Biochemist: The target is a DUF1858 domain-containing protein from a Candidatus Woesearchaeota archaeon: MAEKITKDMKIGEVVQKHPETALVMTSHGLHCVGCQIAAFESIEQGCKGHGMDDKQIDEMIKEMNKAVEEEDKNKE

The starting binder is a nanobody, numbered sequentially along its chain: QVQLVESGGGLAQAGGSLRLSCAASGRTDSIAVDAWFRQPPGKEREFVAAGIVSRGRTYYADSVKGRFTISRDNAKNTVYLQMNSLKPEDTAVYYCAAARRLNTLGDEDYDYWGQGTQVTVSS

Predicted complex (target, then binder):
């Protein structure tokens, strides 16, 4: 079964385990031209640093989990 | 190696449309992600759109959702950005980019870049 992603998980670990989630985060504004994304920040920390509120973070997390679920089905 | 060449830029009126093309040559079978970025005047380069080659899944920045569409013609190794309902704030140099890996959080994760094509939208 695919592991569910939560906002307290670290960005670097989530992207390494589920590379398909990187573009979801980028589309929601978690991208940084010329800056370093801290691999040890949680998703919540990164999102709040970019001005996202709790509702926006929850919507992104839902989309990330959907992407993981869809990728797991394609691997079967 | 992969080479990317943009075309289709130019001048448009607000409310108008343009279609950008990104022709890829070389060893393109290793590309996992196609993307478009743009750099507005005096601003940092920003993400516009991306597509996952193997899945056909697409992603858009909030500022362009519903107006721009990324697509790919695999037979021609060409990626398109259809830009509708153009606004003056869409004025920028547009870059196509490609990555060999899905884990692309920033522009440093993209392996190949075009030279850019200017898009200017007047009111």
């Amino acid at each position: 079964m695919a592991e569910k992603i939560t906002k307290d998980m670290k960005i670097g670990e989530v992207v390494q385990k589920h590379p398909e989630t990187a573009l979801v985060m980028t589309s929601h504004g978690l991208h940084c031209v010329g800056c370093q994304i801290a691999a040890f920040e949680s998703i919540e920390q990164g999102c709040k640093g970019h001005g996202m509120d709790d509702k926006q973070i929850d919507e992104m997390i839902k989309e990330m989990n959907k992407a993981v679920e869809e990728e797991d089905k394609n691997k079967e | 190696q992969v080479q990317l060449v943009e075309s289709g830029g130019g001048l448009a009126q607000a409310g108008g449309s343009l279609r950008l093309s990104c022709a890829a040559s070389g060893r393109t079978d290793s590309i996992a992600v196609d993307a478009w970025f743009r750099q507005p005047p005096g601003k940092e380069r920003e993400f516009v759109a991306a597509g996952i080659v193997s899945r056909g899944r697409t992603y858009y920045a909030d500022s362009v959702k519903g107006r721009f569409t990324i697509s790919r013609d695999n037979a021609k190794n060409t990626v398109y950005l259809q830009m509708n309902s153009l606004k003056p704030e869409d004025t920028a140099v547009y870059y196509c980019a490609a990555a060999r890996r899905l884990n692309t959080l920033g522009d440093e994760d993209y392996d190949y870049w075009g030279q850019g094509t200017q898009v200017t939208v007047s009111s």

Where does it sit?

Structural biologist: On a mostly helical face and an adjoining loop. Binder Val33, Ala50, Ile52 and Tyr59 surround target Leu23, CDR3 runs past target Pro19, Ala22 and Thr26, and binder Arg55 pairs with target Glu71. These structures and binding effects may be plausible, but they are computed, not measured.

Biochemist: Do L102W, N103D and T104V, in CDR3, improve predicted affinity over the starting design?

Structural biologist: Yes, and this mutant becomes the reference. Trp102 exchanges leucine's contact with target Pro19 for one with Glu71, keeping Glu20. Asp103 stays against target Pro19. Val104 retains the backbone hydrogen bond to target Thr26 and adds packing on Leu23, while binder Arg57 gains a salt bridge to Glu71. More buried nonpolar surface may help, but no single substitution can be credited.

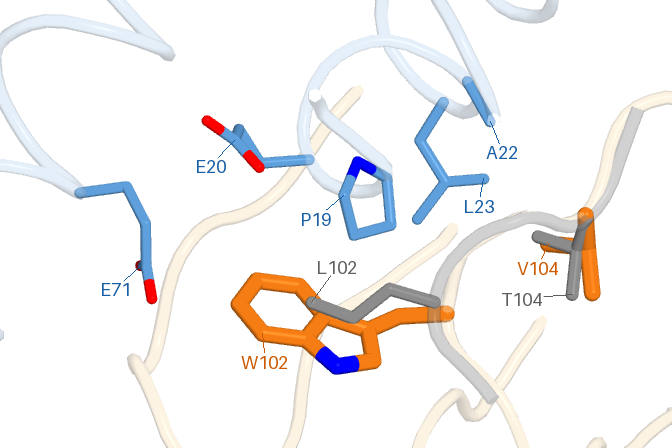
L102W and T104V near target Pro19, Glu20, Leu23 and Glu71, with old side chains gray, new ones orange and target residues blue. In every panel, a dashed line is a polar contact in that particular model; the text goes by what most predictions agree on, which may be fewer bonds.

Biochemist: How would you characterise the impact of R55Q and R57H, in CDR2, on the bound state?

Structural biologist: It is predicted to be destabilised. Gln55 replaces the salt bridge to target Glu71 with hydrogen bonds to Glu71 and Asn74. His57 makes no lasting contact where arginine paired with target Glu70 and Glu71. This acidic patch probably prefers a positive partner.

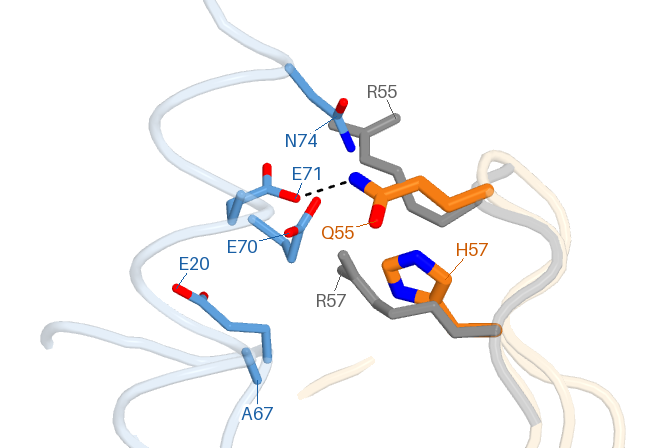
R55Q and R57H beside target Glu70, Glu71 and Asn74.

Biochemist: Is the mutant with V33E in CDR1 and D103R in CDR3 expected to keep, gain or lose binding?

Structural biologist: It is likely to lose a great deal, and has no reliable bound arrangement. Binder Val33 lay against target Leu23, where a carboxylate could be costly to bury. Arg103 reverses the charge and adds bulk beside target Pro19. Either could be responsible.

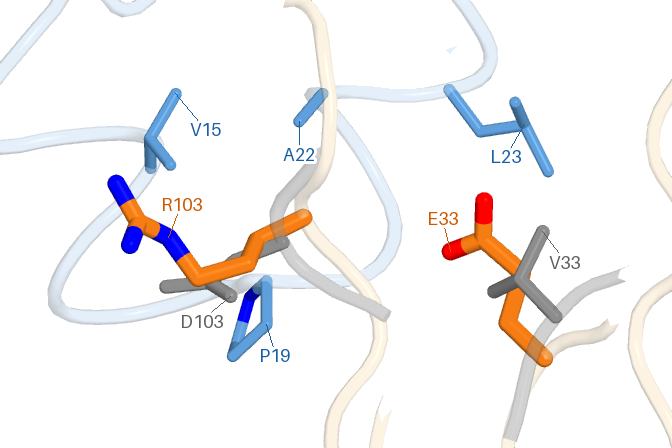
V33E and D103R near target Pro19, Ala22 and Leu23.

Biochemist: Do R57S and Y59F, in CDR2, give better predicted affinity than the reference?

Structural biologist: No, about equal, so the reference stands. Phe59 covers target Leu23 and Val24 as tyrosine did, while Ser57 gives up the salt bridges to target Glu70 and Glu71. Unless the effects cancel, both the hydroxyl and Arg57 seem dispensable.

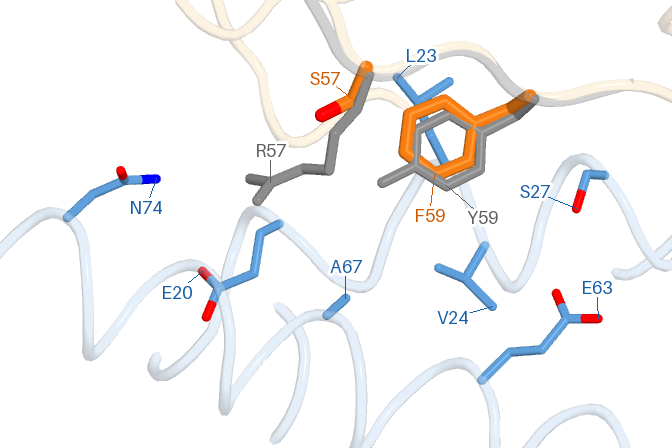
R57S and Y59F with target Leu23, Val24, Glu63 and Asn74.

Biochemist: What do R55H, R57G and L105F do to the bound state?

Structural biologist: They strongly destabilise it in the prediction, leaving the binder's placement uncertain. The arginines facing the target's glutamates are gone. Binder Leu105 nestled among target Val15, Ala22 and Met25, where a rigid ring may not fit, though this mutant cannot separate the causes.

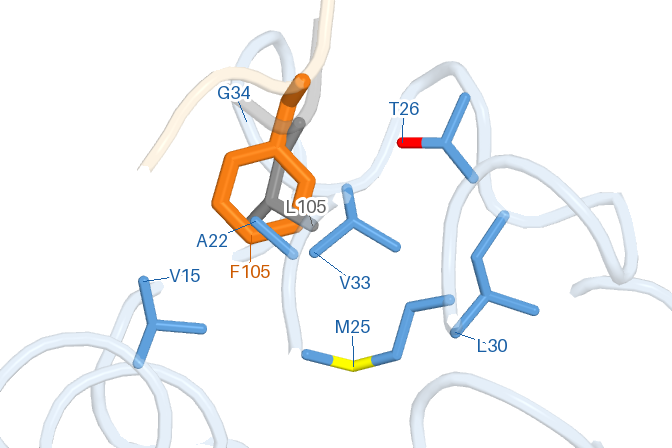
L105F among target Val15, Ala22, Met25 and Thr26.

Biochemist: Should we expect A50Y in CDR2 with E108Q in CDR3 to keep, gain or lose binding?

Structural biologist: Expect a large loss, with no convincing complex. Binder Ala50 sat directly against target Leu23, whereas Glu108 only grazed target Gln36. Crowding by the much larger tyrosine is my likelier suspect.

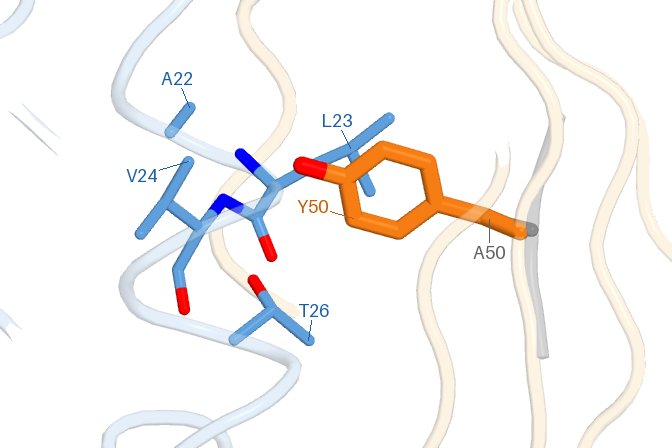
A50Y, laid onto the earlier design's pose, near target Leu23 and Thr26.

Biochemist: Does predicted affinity improve with V104F and G106Y in CDR3?

Structural biologist: No, it is far poorer, and the binding mode is unresolved. Val104 touched target Leu23 and made a backbone hydrogen bond to Thr26; Gly106 just brushed target His31. Aromatic rings could crowd this stretch, and replacing glycine restricts the shapes the loop can adopt.

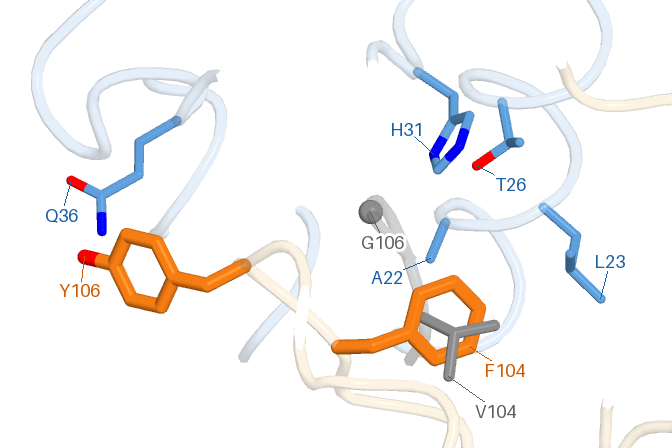
V104F and G106Y, laid onto the earlier design's pose, near target Leu23, Thr26 and His31.

Biochemist: How does the bound state respond to Y59V and L105Q?

Structural biologist: It is modelled as less stable. Val59 keeps target Leu23 but trades Val24 for Ser27. Gln105 holds on to target Ala22 and the Thr26 backbone bond, and meets the target's Val33, but loses Val15 and Met25. A new salt bridge from binder Lys65 to target Glu63 apparently cannot offset the poorer hydrophobic fit.

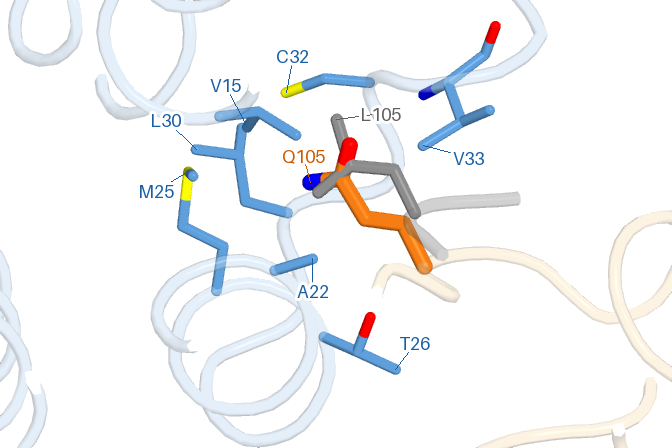
L105Q near target Val15, Ala22, Met25 and Val33.

Biochemist: Is the V104I and L105N mutant expected to keep, gain or lose binding?

Structural biologist: It is likely to lose heavily, and finds no dependable position on the target. Ile104 adds bulk where valine met target Leu23. Asn105 offers a short, polar amide to the nonpolar patch leucine covered, which would echo the result with glutamine.

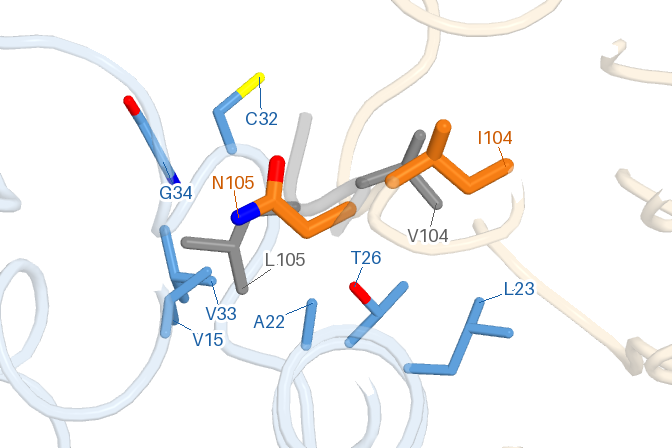
V104I and L105N near target Val15, Ala22, Leu23 and Thr26.

Biochemist: Do R55S and E108L beat the reference in predicted affinity?

Structural biologist: No, it is poorer. Ser55 loses the salt bridge to target Glu71 and finds no steady replacement. Leu108 rests on target Gly34, whose backbone also gains a hydrogen bond from binder Asp107. Those peripheral additions seem not to repay the loss of Arg55.

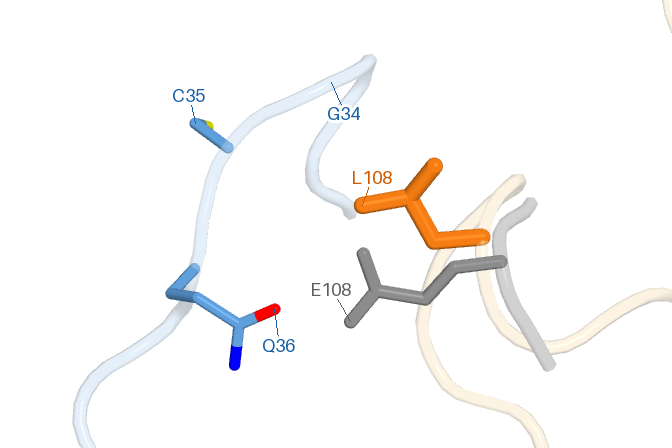
E108L beside target Gly34, Cys35 and Gln36.

Biochemist: What is the impact of R55I and L105Y on the bound state?

Structural biologist: It is predicted to be greatly destabilised, with no trustworthy geometry. Isoleucine cannot pair with target Glu71 as arginine did, and tyrosine may be too large for leucine's place by target Ala22 and Met25. As with phenylalanine, though, the ring arrives together with the loss of Arg55.

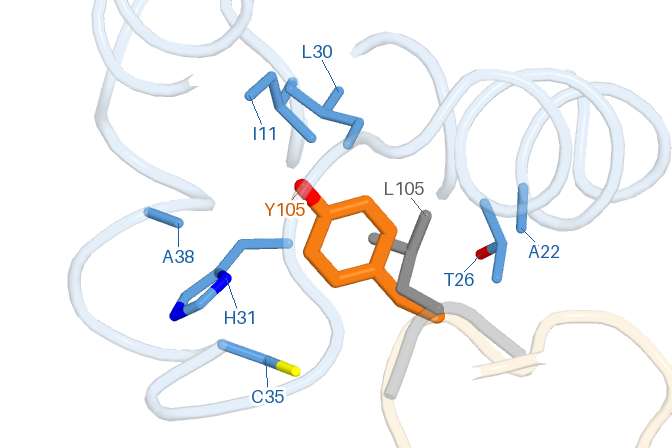
L105Y near target Ala22, Thr26, Leu30 and His31.

Biochemist: Would Y59E with G106L be expected to keep, gain or lose binding?

Structural biologist: Probably lose it. Glu59 still touches target Leu23 and Val24 but brings negative charge near Glu63. Leu106 reaches target Ile37, and binder Asp107 hydrogen-bonds to His31. However, binder Arg57 loses target Glu71, Val104 its backbone bond to Thr26, and Leu105 its contact with Val15. Repulsion and a shifted CDR3 could both contribute.

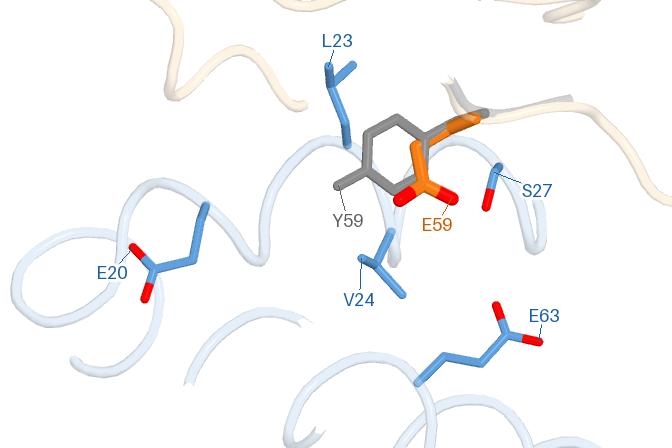
Y59E near target Leu23, Val24 and Glu63.

Biochemist: Do R57A and D103W raise predicted affinity?

Structural biologist: No, they lower it sharply, and the fit to the target is uncertain. Ala57 cannot form arginine's salt bridges, but serine there seemed tolerable. That points tentatively to Trp103, which, like arginine earlier, may be too bulky beside target Pro19.

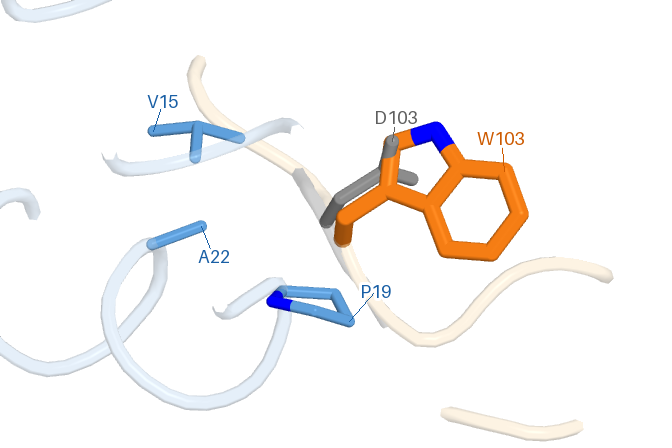
D103W, laid onto the earlier design's pose, near target Val15, Pro19 and Ala22.

Biochemist: How would you describe the effect of I52F in CDR2 and L105M in CDR3 on the bound state?

Structural biologist: It is predicted to be stabilised, making this the new reference. Phe52 keeps target Leu23 and extends to Glu20. Met105 swaps target Val15 for Leu30, retaining Ala22, Met25 and the backbone bond to Thr26. The ring's broader face and methionine's flexible, nonpolar chain may each improve the fit. The gain comes despite binder Arg57 losing its salt bridge to target Glu70.

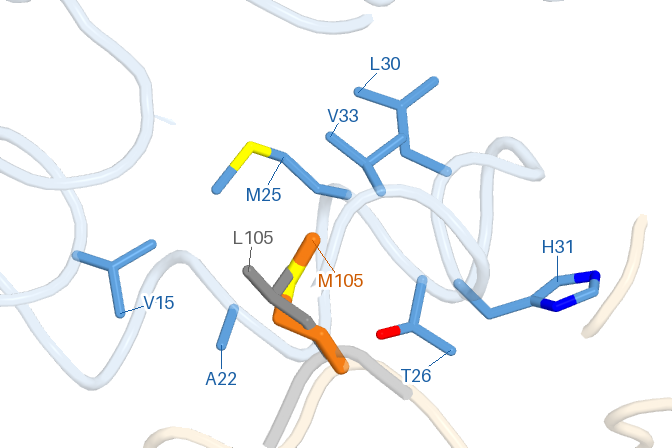
L105M among target Val15, Ala22, Met25, Thr26 and Leu30.

Biochemist: Are Y59L and G106T expected to keep, gain or lose binding?

Structural biologist: A large loss is likely, with no well-defined complex. Binder Tyr59 spanned target Leu23, Val24 and Glu63, which leucine may cover less well. Threonine puts a branched side chain where glycine skimmed target His31, possibly straining the loop.

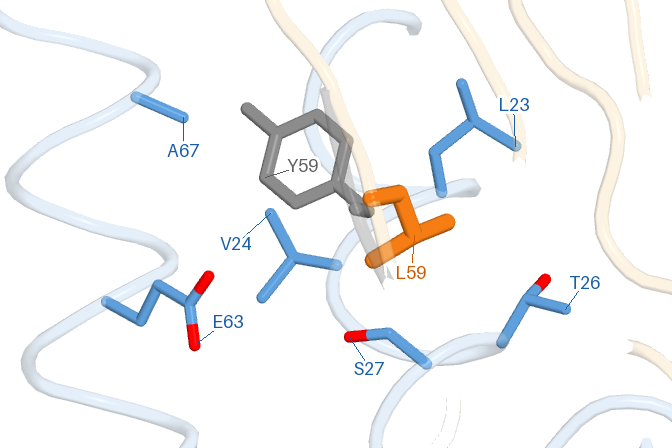
Y59L, laid onto the earlier design's pose, near target Leu23, Val24 and Glu63.

Biochemist: Do V33I in CDR1 and G56D in CDR2 give better predicted affinity than the reference?

Structural biologist: Yes, and both are carried forward. Binder Ile33 lies against target Leu23 as valine did, perhaps more snugly with its extra carbon. Asp56, like glycine, has no persistent target contact, although neighbouring Arg57 now packs against target Glu71. These small changes in contact do not fully explain the gain.

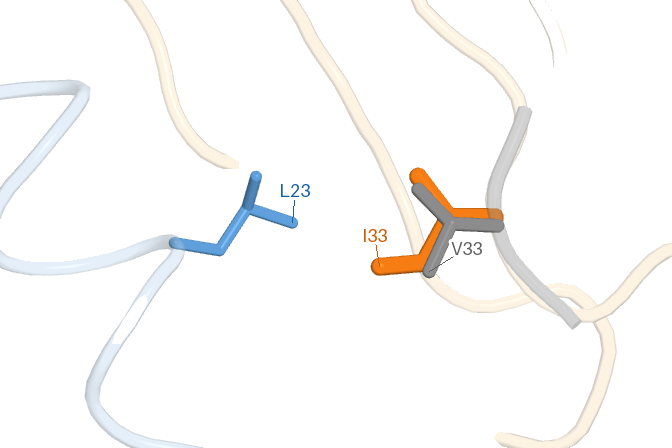
V33I beside target Leu23.

Biochemist: And what do G51S and R55Y, in CDR2, do to the bound state?

Structural biologist: They are predicted to destabilise it severely, leaving no credible placement. Gly51 lay at the edge of target Leu23, perhaps with little room for a side chain. Tyr55 lacks the charge with which arginine engaged target Glu71 while resting on Asn74.

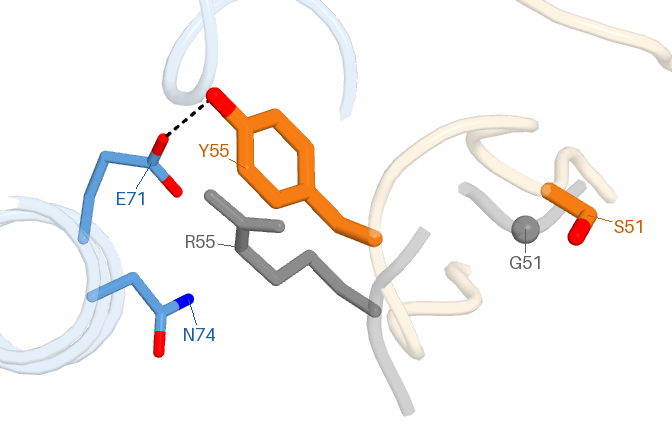
G51S and R55Y with target Glu71 and Asn74.

Biochemist: Which design is best overall?

Structural biologist: The one carrying V33I, I52F, G56D, L102W, N103D, T104V and L105M. It is predicted to bind far better than the starting nanobody, with moderate confidence in the interface. Its sequence is: QVQLVESGGGLAQAGGSLRLSCAASGRTDSIAIDAWFRQPPGKEREFVAAGFVSRDRTYYADSVKGRFTISRDNAKNTVYLQMNSLKPEDTAVYYCAAARRWDVMGDEDYDYWGQGTQVTVSS

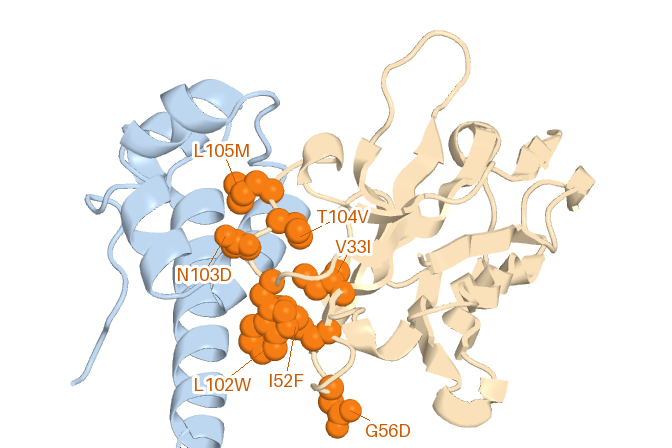
The final complex, with the target pale blue, the binder pale orange and side chains that differ from the start as orange spheres.

Biochemist: So what does this target want from a binder?

Structural biologist: The predictions favor a close hydrophobic collar around target Leu23: binder Ile33, a small Ala50, Phe52 and an aromatic ring at 59, with framework Phe47 alongside on target Thr26 and Ser27. In CDR3 they favor Trp102 across target Pro19, Glu20 and Glu71, compact residues at 103 and 104, and a flexible, nonpolar side chain at 105, lying on target Ala22 and Met25 with a backbone hydrogen bond to Thr26.

At the target's acidic patch, they favor Arg55 against Glu71, since every mutant lacking it fares worse. Arg57 pairs with target Glu70 and Glu71 in the final design but appears more replaceable.

The predictions argue against negative charge at binder positions 33 and 59, bulk at 50, 103 and 104, polar or aromatic side chains at 105, and replacing Gly51 or Gly106. Because the substitutions always come in combination, each of these preferences remains an inference.